Q: The target is a thioredoxin-like fold domain-containing protein from Eubacteriales: MEIKLLGAKGCKVCQGLEQTLFDVLAELGVAAAVDKIDGVDDMVRYDVFALPGLVVNGQVKVSGRVPSKHEIAIWIKDASNAVG

The starting nanobody, numbered sequentially along its chain, is: EVQLVESGGGLVQAGGFLRLSCELRGSTFSDYTMAWFRQAPGKEREFVAGMGILALYAEFVKGRFTISRDNAKSTVYLQMSSLKPEDTAIYFCARRSSSGYSRSGGSGTYWGRGTQVTVSS

Predicted complex (target, then binder):
Amino acid sequence: MEIKLLGAKGCKVCQGLEQTLFDVLAELGVAAAVDKIDGVDDMVRYDVFALPGLVVNGQVKVSGRVPSKHEIAIWIKDASNAVG
Amino acid sequence: EVQLVESGGGLVQAGGFLRLSCELRGSTFSDYTMAWFRQAPGKEREFVAGMGILALYAEFVKGRFTISRDNAKSTVYLQMSSLKPEDTAIYFCARRSSSGYSRSGGSGTYWGRGTQVTVSS
């Protein structure tokens, strides 16, 4: 599972999202490669128009708002079941 | 049905300014990222600026453009200053859900019809 966190350096909102993501991964026992992305050209390449952004296995889950912990858990569970 | 209505384009001299507006109709404004793209003749459509809770700007903007939104009017603006002939393009308003759709088909970006900006030298 690959996860991209799209944010800016020094962005408190982005740091909060990062913390929530790691909390969810730990609670669900899911291993994921988490990359932090801060280049605008990369964000546009991922089809992300606004910060913060979260991309799971190449699919944009959120752009321009902070998702809830519950939403993140749903997305991680769904990605873990994507083989079916 | 979701509709995006752009306005504010026109002809200006280099160094001038314009303010573009894009009104979102037929949906609530919450949970949406609004953005401006542009397309010059013979070129690919390119990102200019995006607005969620934080703004994001293309590198070529270099502080010349400012994106803003008025949630009460369901409107996003692009304030353009220090305009150059290179800024000549059709400017498109775009709307995307701040969340991915459960339907197949990815992001679900909606586009307006565009407004022409022409900057004379």

A: All structures here are computed, and every binding verdict rests on those predictions, not on measurement.

Q: How does S98T+G100Y stack up against the starting design?

A: Ahead in predicted binding, so it becomes the current lead. Both mutations lie in CDR3. Gly100 offered only a backbone hydrogen bond to target Lys61. Tyrosine keeps it, lies along the target's Val60–Ser63 strand, and hydrogen-bonds to Ser63 and the Asp47 backbone. Thr98 retains serine's backbone pairing with target Ser63 and trades a further hydrogen bond there for one to Arg65. Binder Thr33 and Arg96 lose hydrogen bonds to the target backbone. The added coverage plausibly outweighs that, though the mutations share the credit.

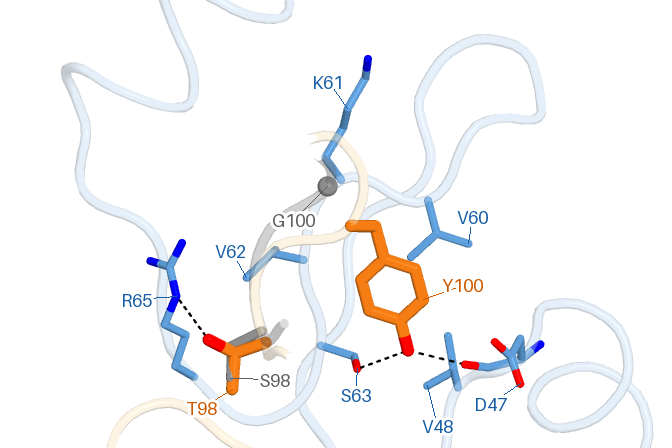
G100Y and S98T beside target Asp47, Val60–Ser63 and Arg65, with old side chains gray, new ones orange and target residues blue. Throughout, dashed lines are the polar contacts of just the one model drawn; a bond that most other predictions lack is treated as absent in the text.

Q: I need a binder at least as good as the current lead. Does A35M+L56W+Y100W clear that bar?

A: No, it is predicted to fall short, and its placement is uncertain. In the lead, CDR1 Ala35 touches target Phe49, and CDR2 Leu56 nestles against Met43 and Phe49–Leu51. Larger side chains may crowd this hydrophobic patch, while Trp100 lacks tyrosine's hydroxyl.

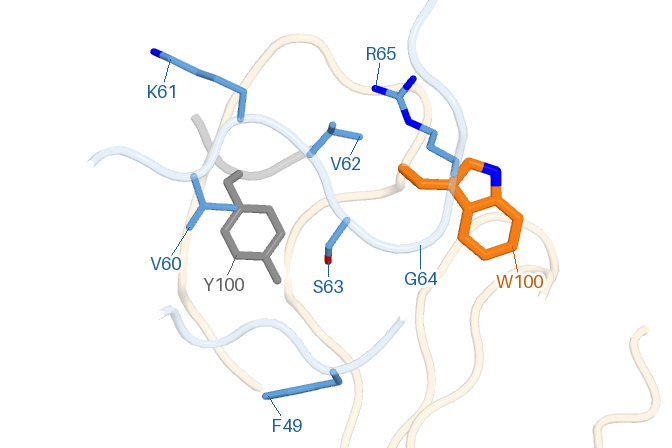
Y100W near target Phe49 and Val60–Arg65, with the variant laid onto the lead's pose.

Q: Does T109I leave binding unchanged?

A: No, predicted binding goes down. Either residue at this CDR3 position touches target Phe49. Elsewhere, binder Thr33 and Arg96 regain their hydrogen bonds, but Tyr100 loses its bond to target Ser63, Leu56 leaves Leu51, and Thr98 leaves Gly64. These mixed shifts give no clear cause, but extra hydrophobicity here is not rewarded.

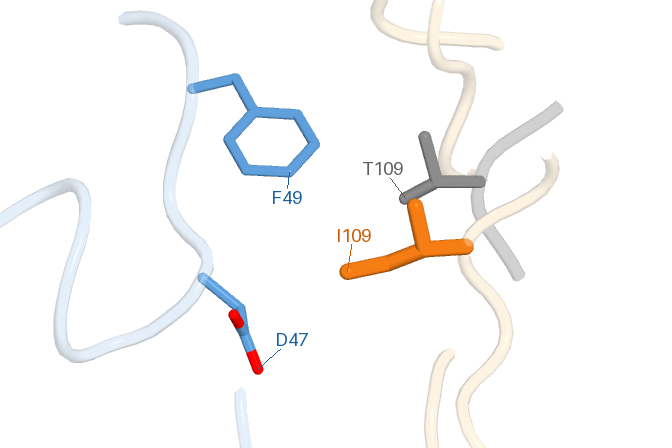
T109I beside target Asp47 and Phe49.

Q: Is binding worse or better with L56Y+R96Y?

A: Much worse in the prediction, with no reliable binding arrangement. The lead's CDR3 Arg96 forms a salt bridge with target Asp47 and rests against Phe49. Tyrosine cannot supply that charge, and another tyrosine may fit poorly in Leu56's hydrophobic niche.

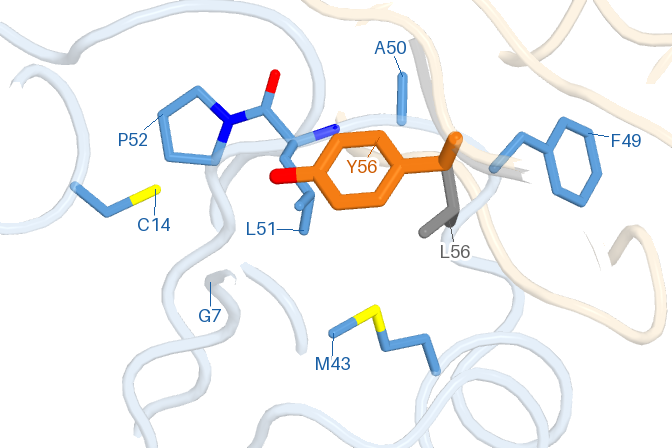
L56Y near target Met43 and Phe49–Pro52, with the variant superimposed on the lead's pose.

Q: Is the G50T+L54M+S99Y variant a stronger binder than the current lead?

A: No, it is expected to be far weaker, and its docking is unresolved. In the lead's CDR2, Gly50 grazes target Phe49 and Ala50, and Leu54 contacts Leu51. In CDR3, Ser99 hydrogen-bonds to target Arg65. Threonine may lack room where glycine sat, and tyrosine may disrupt that bond.

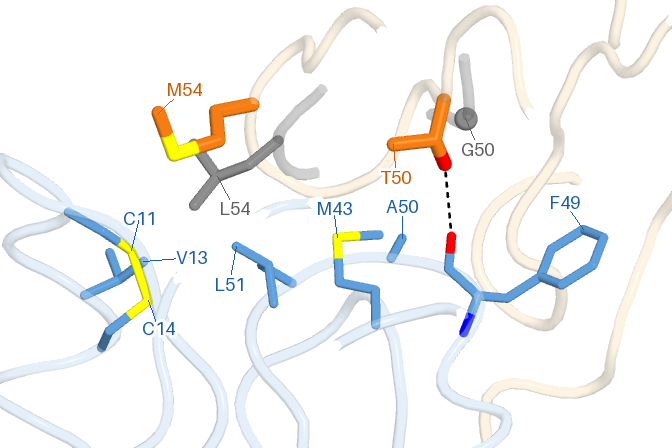
L54M and G50T near target Val13, Cys14 and Phe49–Leu51.

Q: How does G52S+Y100N compare with the current lead?

A: Far behind in predicted binding, without a dependable pose. CDR2 Gly52 lightly brushes target Ala50 and Gly64, where even serine might intrude. Asparagine can hydrogen-bond, but lacks the ring that Tyr100 lays along the target strand.

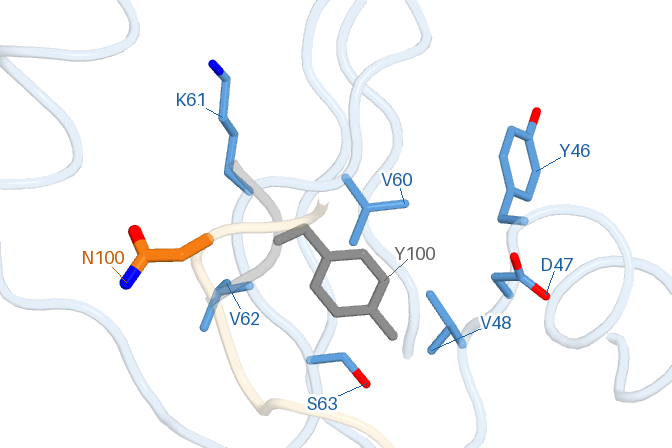
Y100N beside target Asp47 and Val60–Ser63.

Q: Does L56F+A94Y+T109I at least match the current lead?

A: No, it falls short computationally, and its contacts cannot be trusted. Phe56 stays hydrophobic but replaces leucine's branched shape with a flat ring beside target Met43 and Phe49. Ala94, at the base of CDR3, has no consistent target contact to lose. T109I is already unfavorable alone, so the other mutations' effects remain unclear.

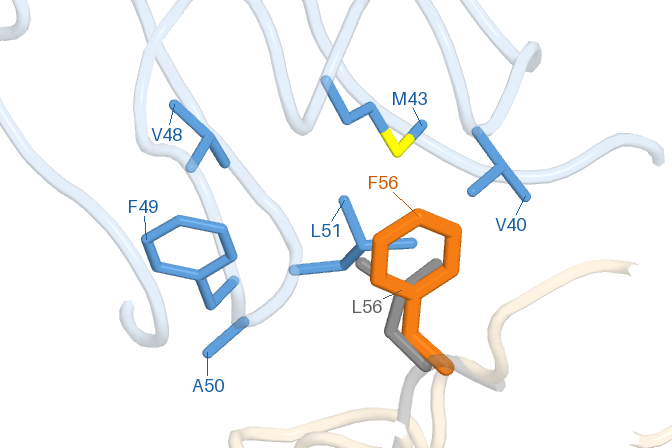
L56F near target Val40, Met43 and Phe49–Leu51.

Q: Is binding unchanged by G50I+A58I+T109G?

A: No, predicted binding drops sharply, and no convincing complex emerges. The lead's Gly50 and Ala58, both in CDR2, only skim target Phe49 and Val40 respectively. Isoleucines might overfill those spaces, while Gly109 removes a side chain that touches Phe49.

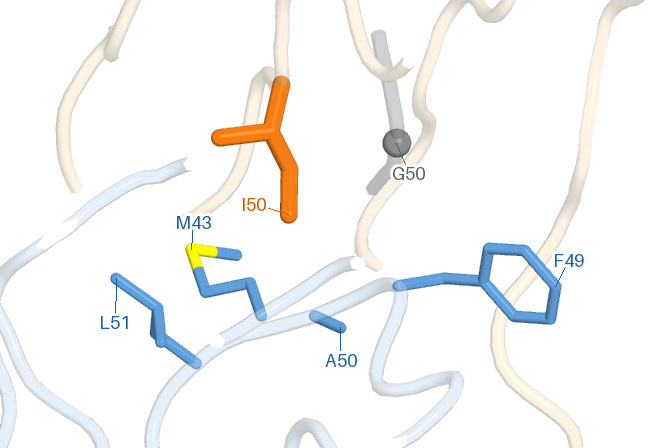
G50I beside target Met43 and Phe49–Leu51.

Q: Does I53F+Y100F make binding worse or better?

A: Worse, as modelled. In CDR2, Phe53 keeps isoleucine's contact with target Pro52 and backbone bond with Gly64, but exchanges Arg65 for Val13. Phe100 still covers the target strand, yet loses the hydrogen bonds to Asp47 and Ser63, although binder Arg96 regains its bond to the Asp47 backbone. Tyrosine's hydroxyl may matter, but the change at 53 could also be responsible.

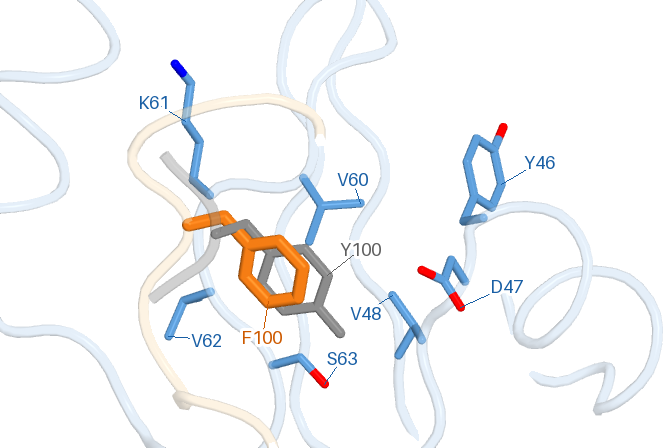
Y100F beside target Asp47 and Val60–Ser63.

Q: Does L56H+Y101E bind more strongly than the current lead?

A: No, it is predicted to be weaker, with an uncertain position on the target. Histidine brings polarity into Leu56's hydrophobic niche, a plausible cost. CDR3 Tyr101 only grazes target Val60 and Lys61, and any attraction between glutamate and that lysine does not rescue the variant.

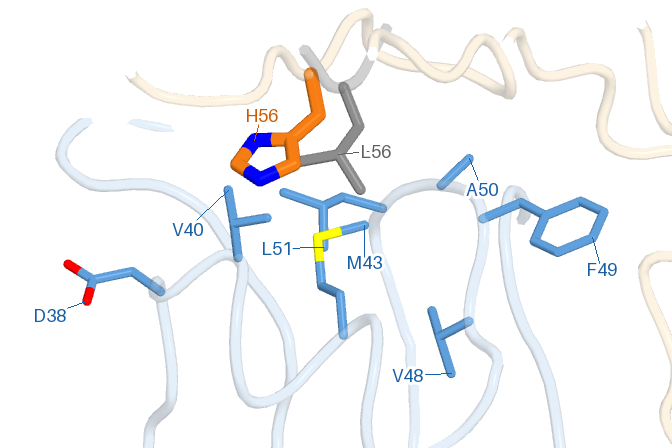
L56H near target Val40, Met43 and Phe49–Leu51.

Q: Where does G50I+Y100R stand against the current lead?

A: Far behind in the predictions, which settle on no clear pose. Isoleucine again adds bulk where Gly50 approaches target Phe49. Arginine might seem a partner for target Asp47, but it gives up Tyr100's ring and brings positive charge near Lys61.

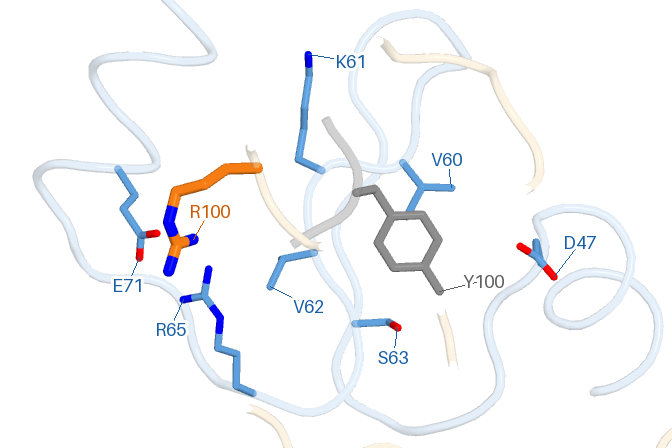
Y100R near target Asp47, Val60–Ser63 and Arg65, with the variant placed in the lead's pose.

Q: Is L56H+T98R+Y100A at least as good as the current lead?

A: No, its expected binding falls far short, and its orientation is unreliable. Ala100 strips away the ring covering the target strand, and His56 makes a hydrophobic contact polar. Arg98 puts a like charge where threonine hydrogen-bonds to target Arg65. Any of these could contribute.

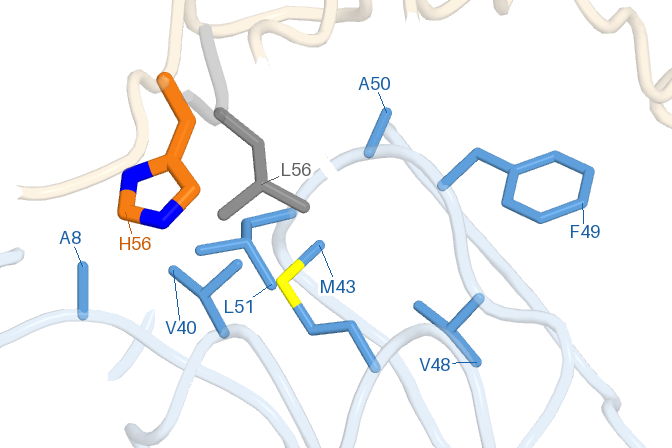
L56H beside target Val40, Met43 and Val48–Leu51.

Q: Does binding stay the same with L56Y+R96T+Y101F?

A: No, computed binding falls steeply, leaving no credible pose. Phe101 is a mild change at the interface's edge. The likelier causes are losing Arg96's salt bridge to target Asp47 and replacing Leu56 with a bulkier ring, a combination that also accompanies the loss in L56Y+R96Y.

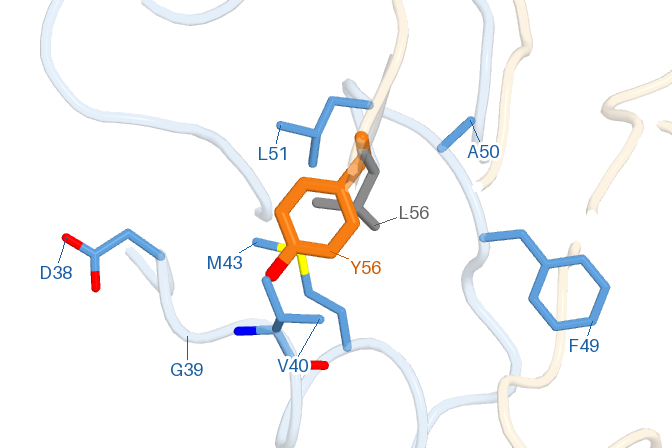
L56Y near target Val40, Met43 and Phe49–Leu51, with the variant overlaid on the lead's pose.

Q: Is I53T+R96G worse or better for binding?

A: Much worse by prediction, and the complex is poorly defined. Threonine offers less hydrophobic surface than Ile53 presents to target Pro52 and Arg65. Gly96 removes both the salt bridge to target Asp47 and a contact with Phe49. Every Arg96 replacement so far accompanies a large loss, though always with other mutations.

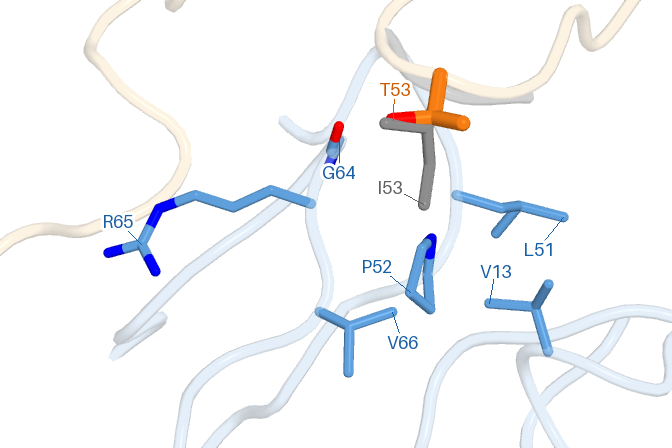
I53T near target Pro52 and Gly64–Val66, with the variant set onto the lead's pose.

Q: Is I53H+Y100I a stronger binder than the current lead?

A: No, it is modelled as weaker. Like phenylalanine, His53 keeps target Pro52 and the Gly64 backbone bond while swapping Arg65 for Val13. Ile100 touches only target Val60, losing tyrosine's hydrogen bonds and most of its coverage. Binder Arg96 recovers its bond to the Asp47 backbone, apparently not enough to compensate.

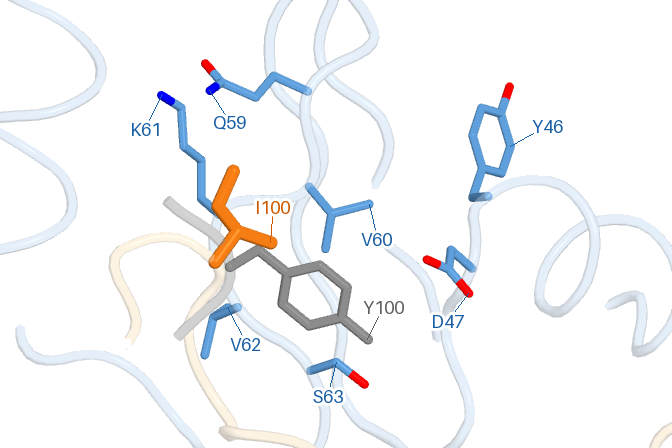
Y100I beside target Asp47 and Val60–Ser63.

Q: How does T33V+Y57N+S107G stack up against the current lead?

A: Far ahead in predicted binding, and it becomes the current lead. In CDR1, Val33 touches target Phe49 and Ala50 just as threonine does. CDR2 position 57 still only brushes target Val40, and CDR3 position 107 has no lasting contact either way. The contacts do not explain the gain. Swapping a hydroxyl for a methyl beside Phe49 could help, as could altered loop shapes, but no mutation is isolated.

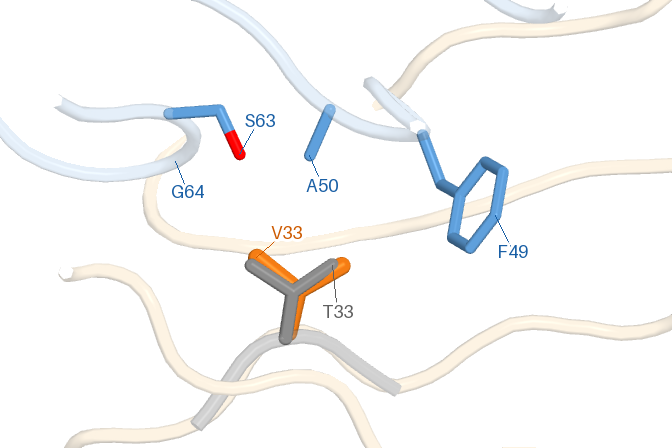
T33V beside target Phe49, Ala50, Ser63 and Gly64.

Q: Does L54I meet the bar set by the current lead?

A: Yes, it roughly matches it in predicted binding, though the lead keeps Leu54. Both isomers touch target Val13 and Leu51, suggesting that this hydrophobic spot accepts either branching pattern. Binder Tyr101 gains contact with target Lys61, without a clear benefit.

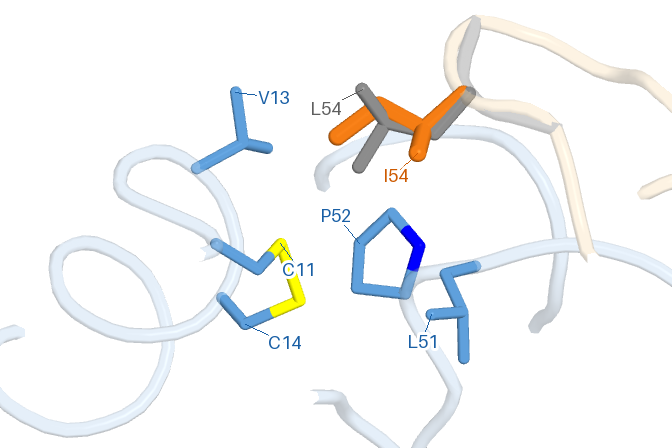
L54I beside target Val13, Cys14, Leu51 and Pro52.

Q: Does S102G leave binding unchanged?

A: No, predicted binding goes up, and this variant becomes the current lead. Neither residue at this CDR3 position contacts the target consistently. However, binder Gly105 gains a backbone hydrogen bond to target Asp47, while Val33 and Ala35 lose contact with Phe49, and Thr98 with Gly64. Glycine's flexibility may let the loop settle toward Asp47.

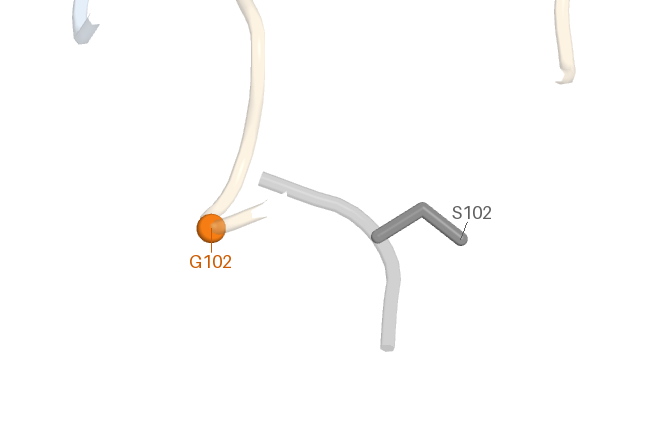
S102G, with the previous binder laid onto the new pose and no target residue close enough to draw.

Q: Which design comes out best overall?

A: The one carrying T33V+Y57N+S98T+G100Y+S102G+S107G. It is predicted to bind far better than the start, with a confidently modelled interface.

Its sequence is: EVQLVESGGGLVQAGGFLRLSCELRGSTFSDYVMAWFRQAPGKEREFVAGMGILALNAEFVKGRFTISRDNAKSTVYLQMSSLKPEDTAIYFCARRSTSYYGRSGGGGTYWGRGTQVTVSS

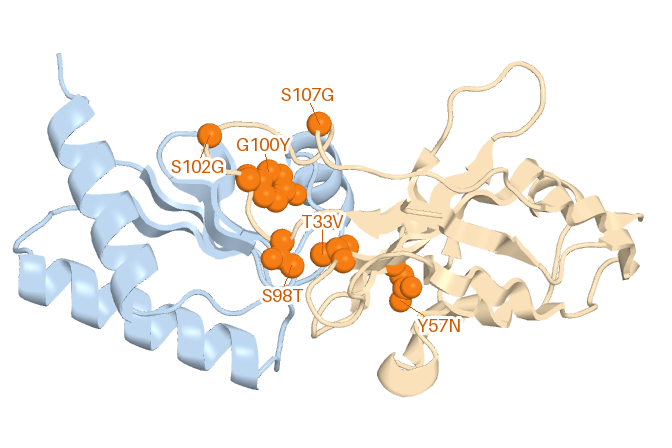
The final complex, with the target pale blue, the binder pale orange and side chains that differ from the start as orange spheres.

Q: What does this target want from a binder?

A: The predictions favor hydrophobic cover for the target's Phe49–Pro52 loop and nearby Val13, Val40, Met43 and Val44. Binder framework residues Phe37 and Phe47 meet Phe49, Val33 meets Ala50, and aliphatic Ile53, Leu54 and Leu56 cover much of the rest. Isoleucine serves equally at 54.

They also favor a CDR3 that satisfies the neighboring polar groups: positively charged Arg96 against target Asp47, small hydroxyl-bearing Thr98 and Ser99 against Arg65, and Tyr100 with both ring and hydroxyl along Val60–Ser63. The backbones of binder residues 53, 98 and 100 pair with target Gly64, Ser63 and Lys61. Glycine at 102 appears to help indirectly.

The predictions disfavor isoleucine at binder position 109. They also argue against rings at 53 or 56, side chains in place of Gly50 or Gly52, and replacing Arg96 or Tyr100, though those warnings all come from combined mutations and are less certain position by position.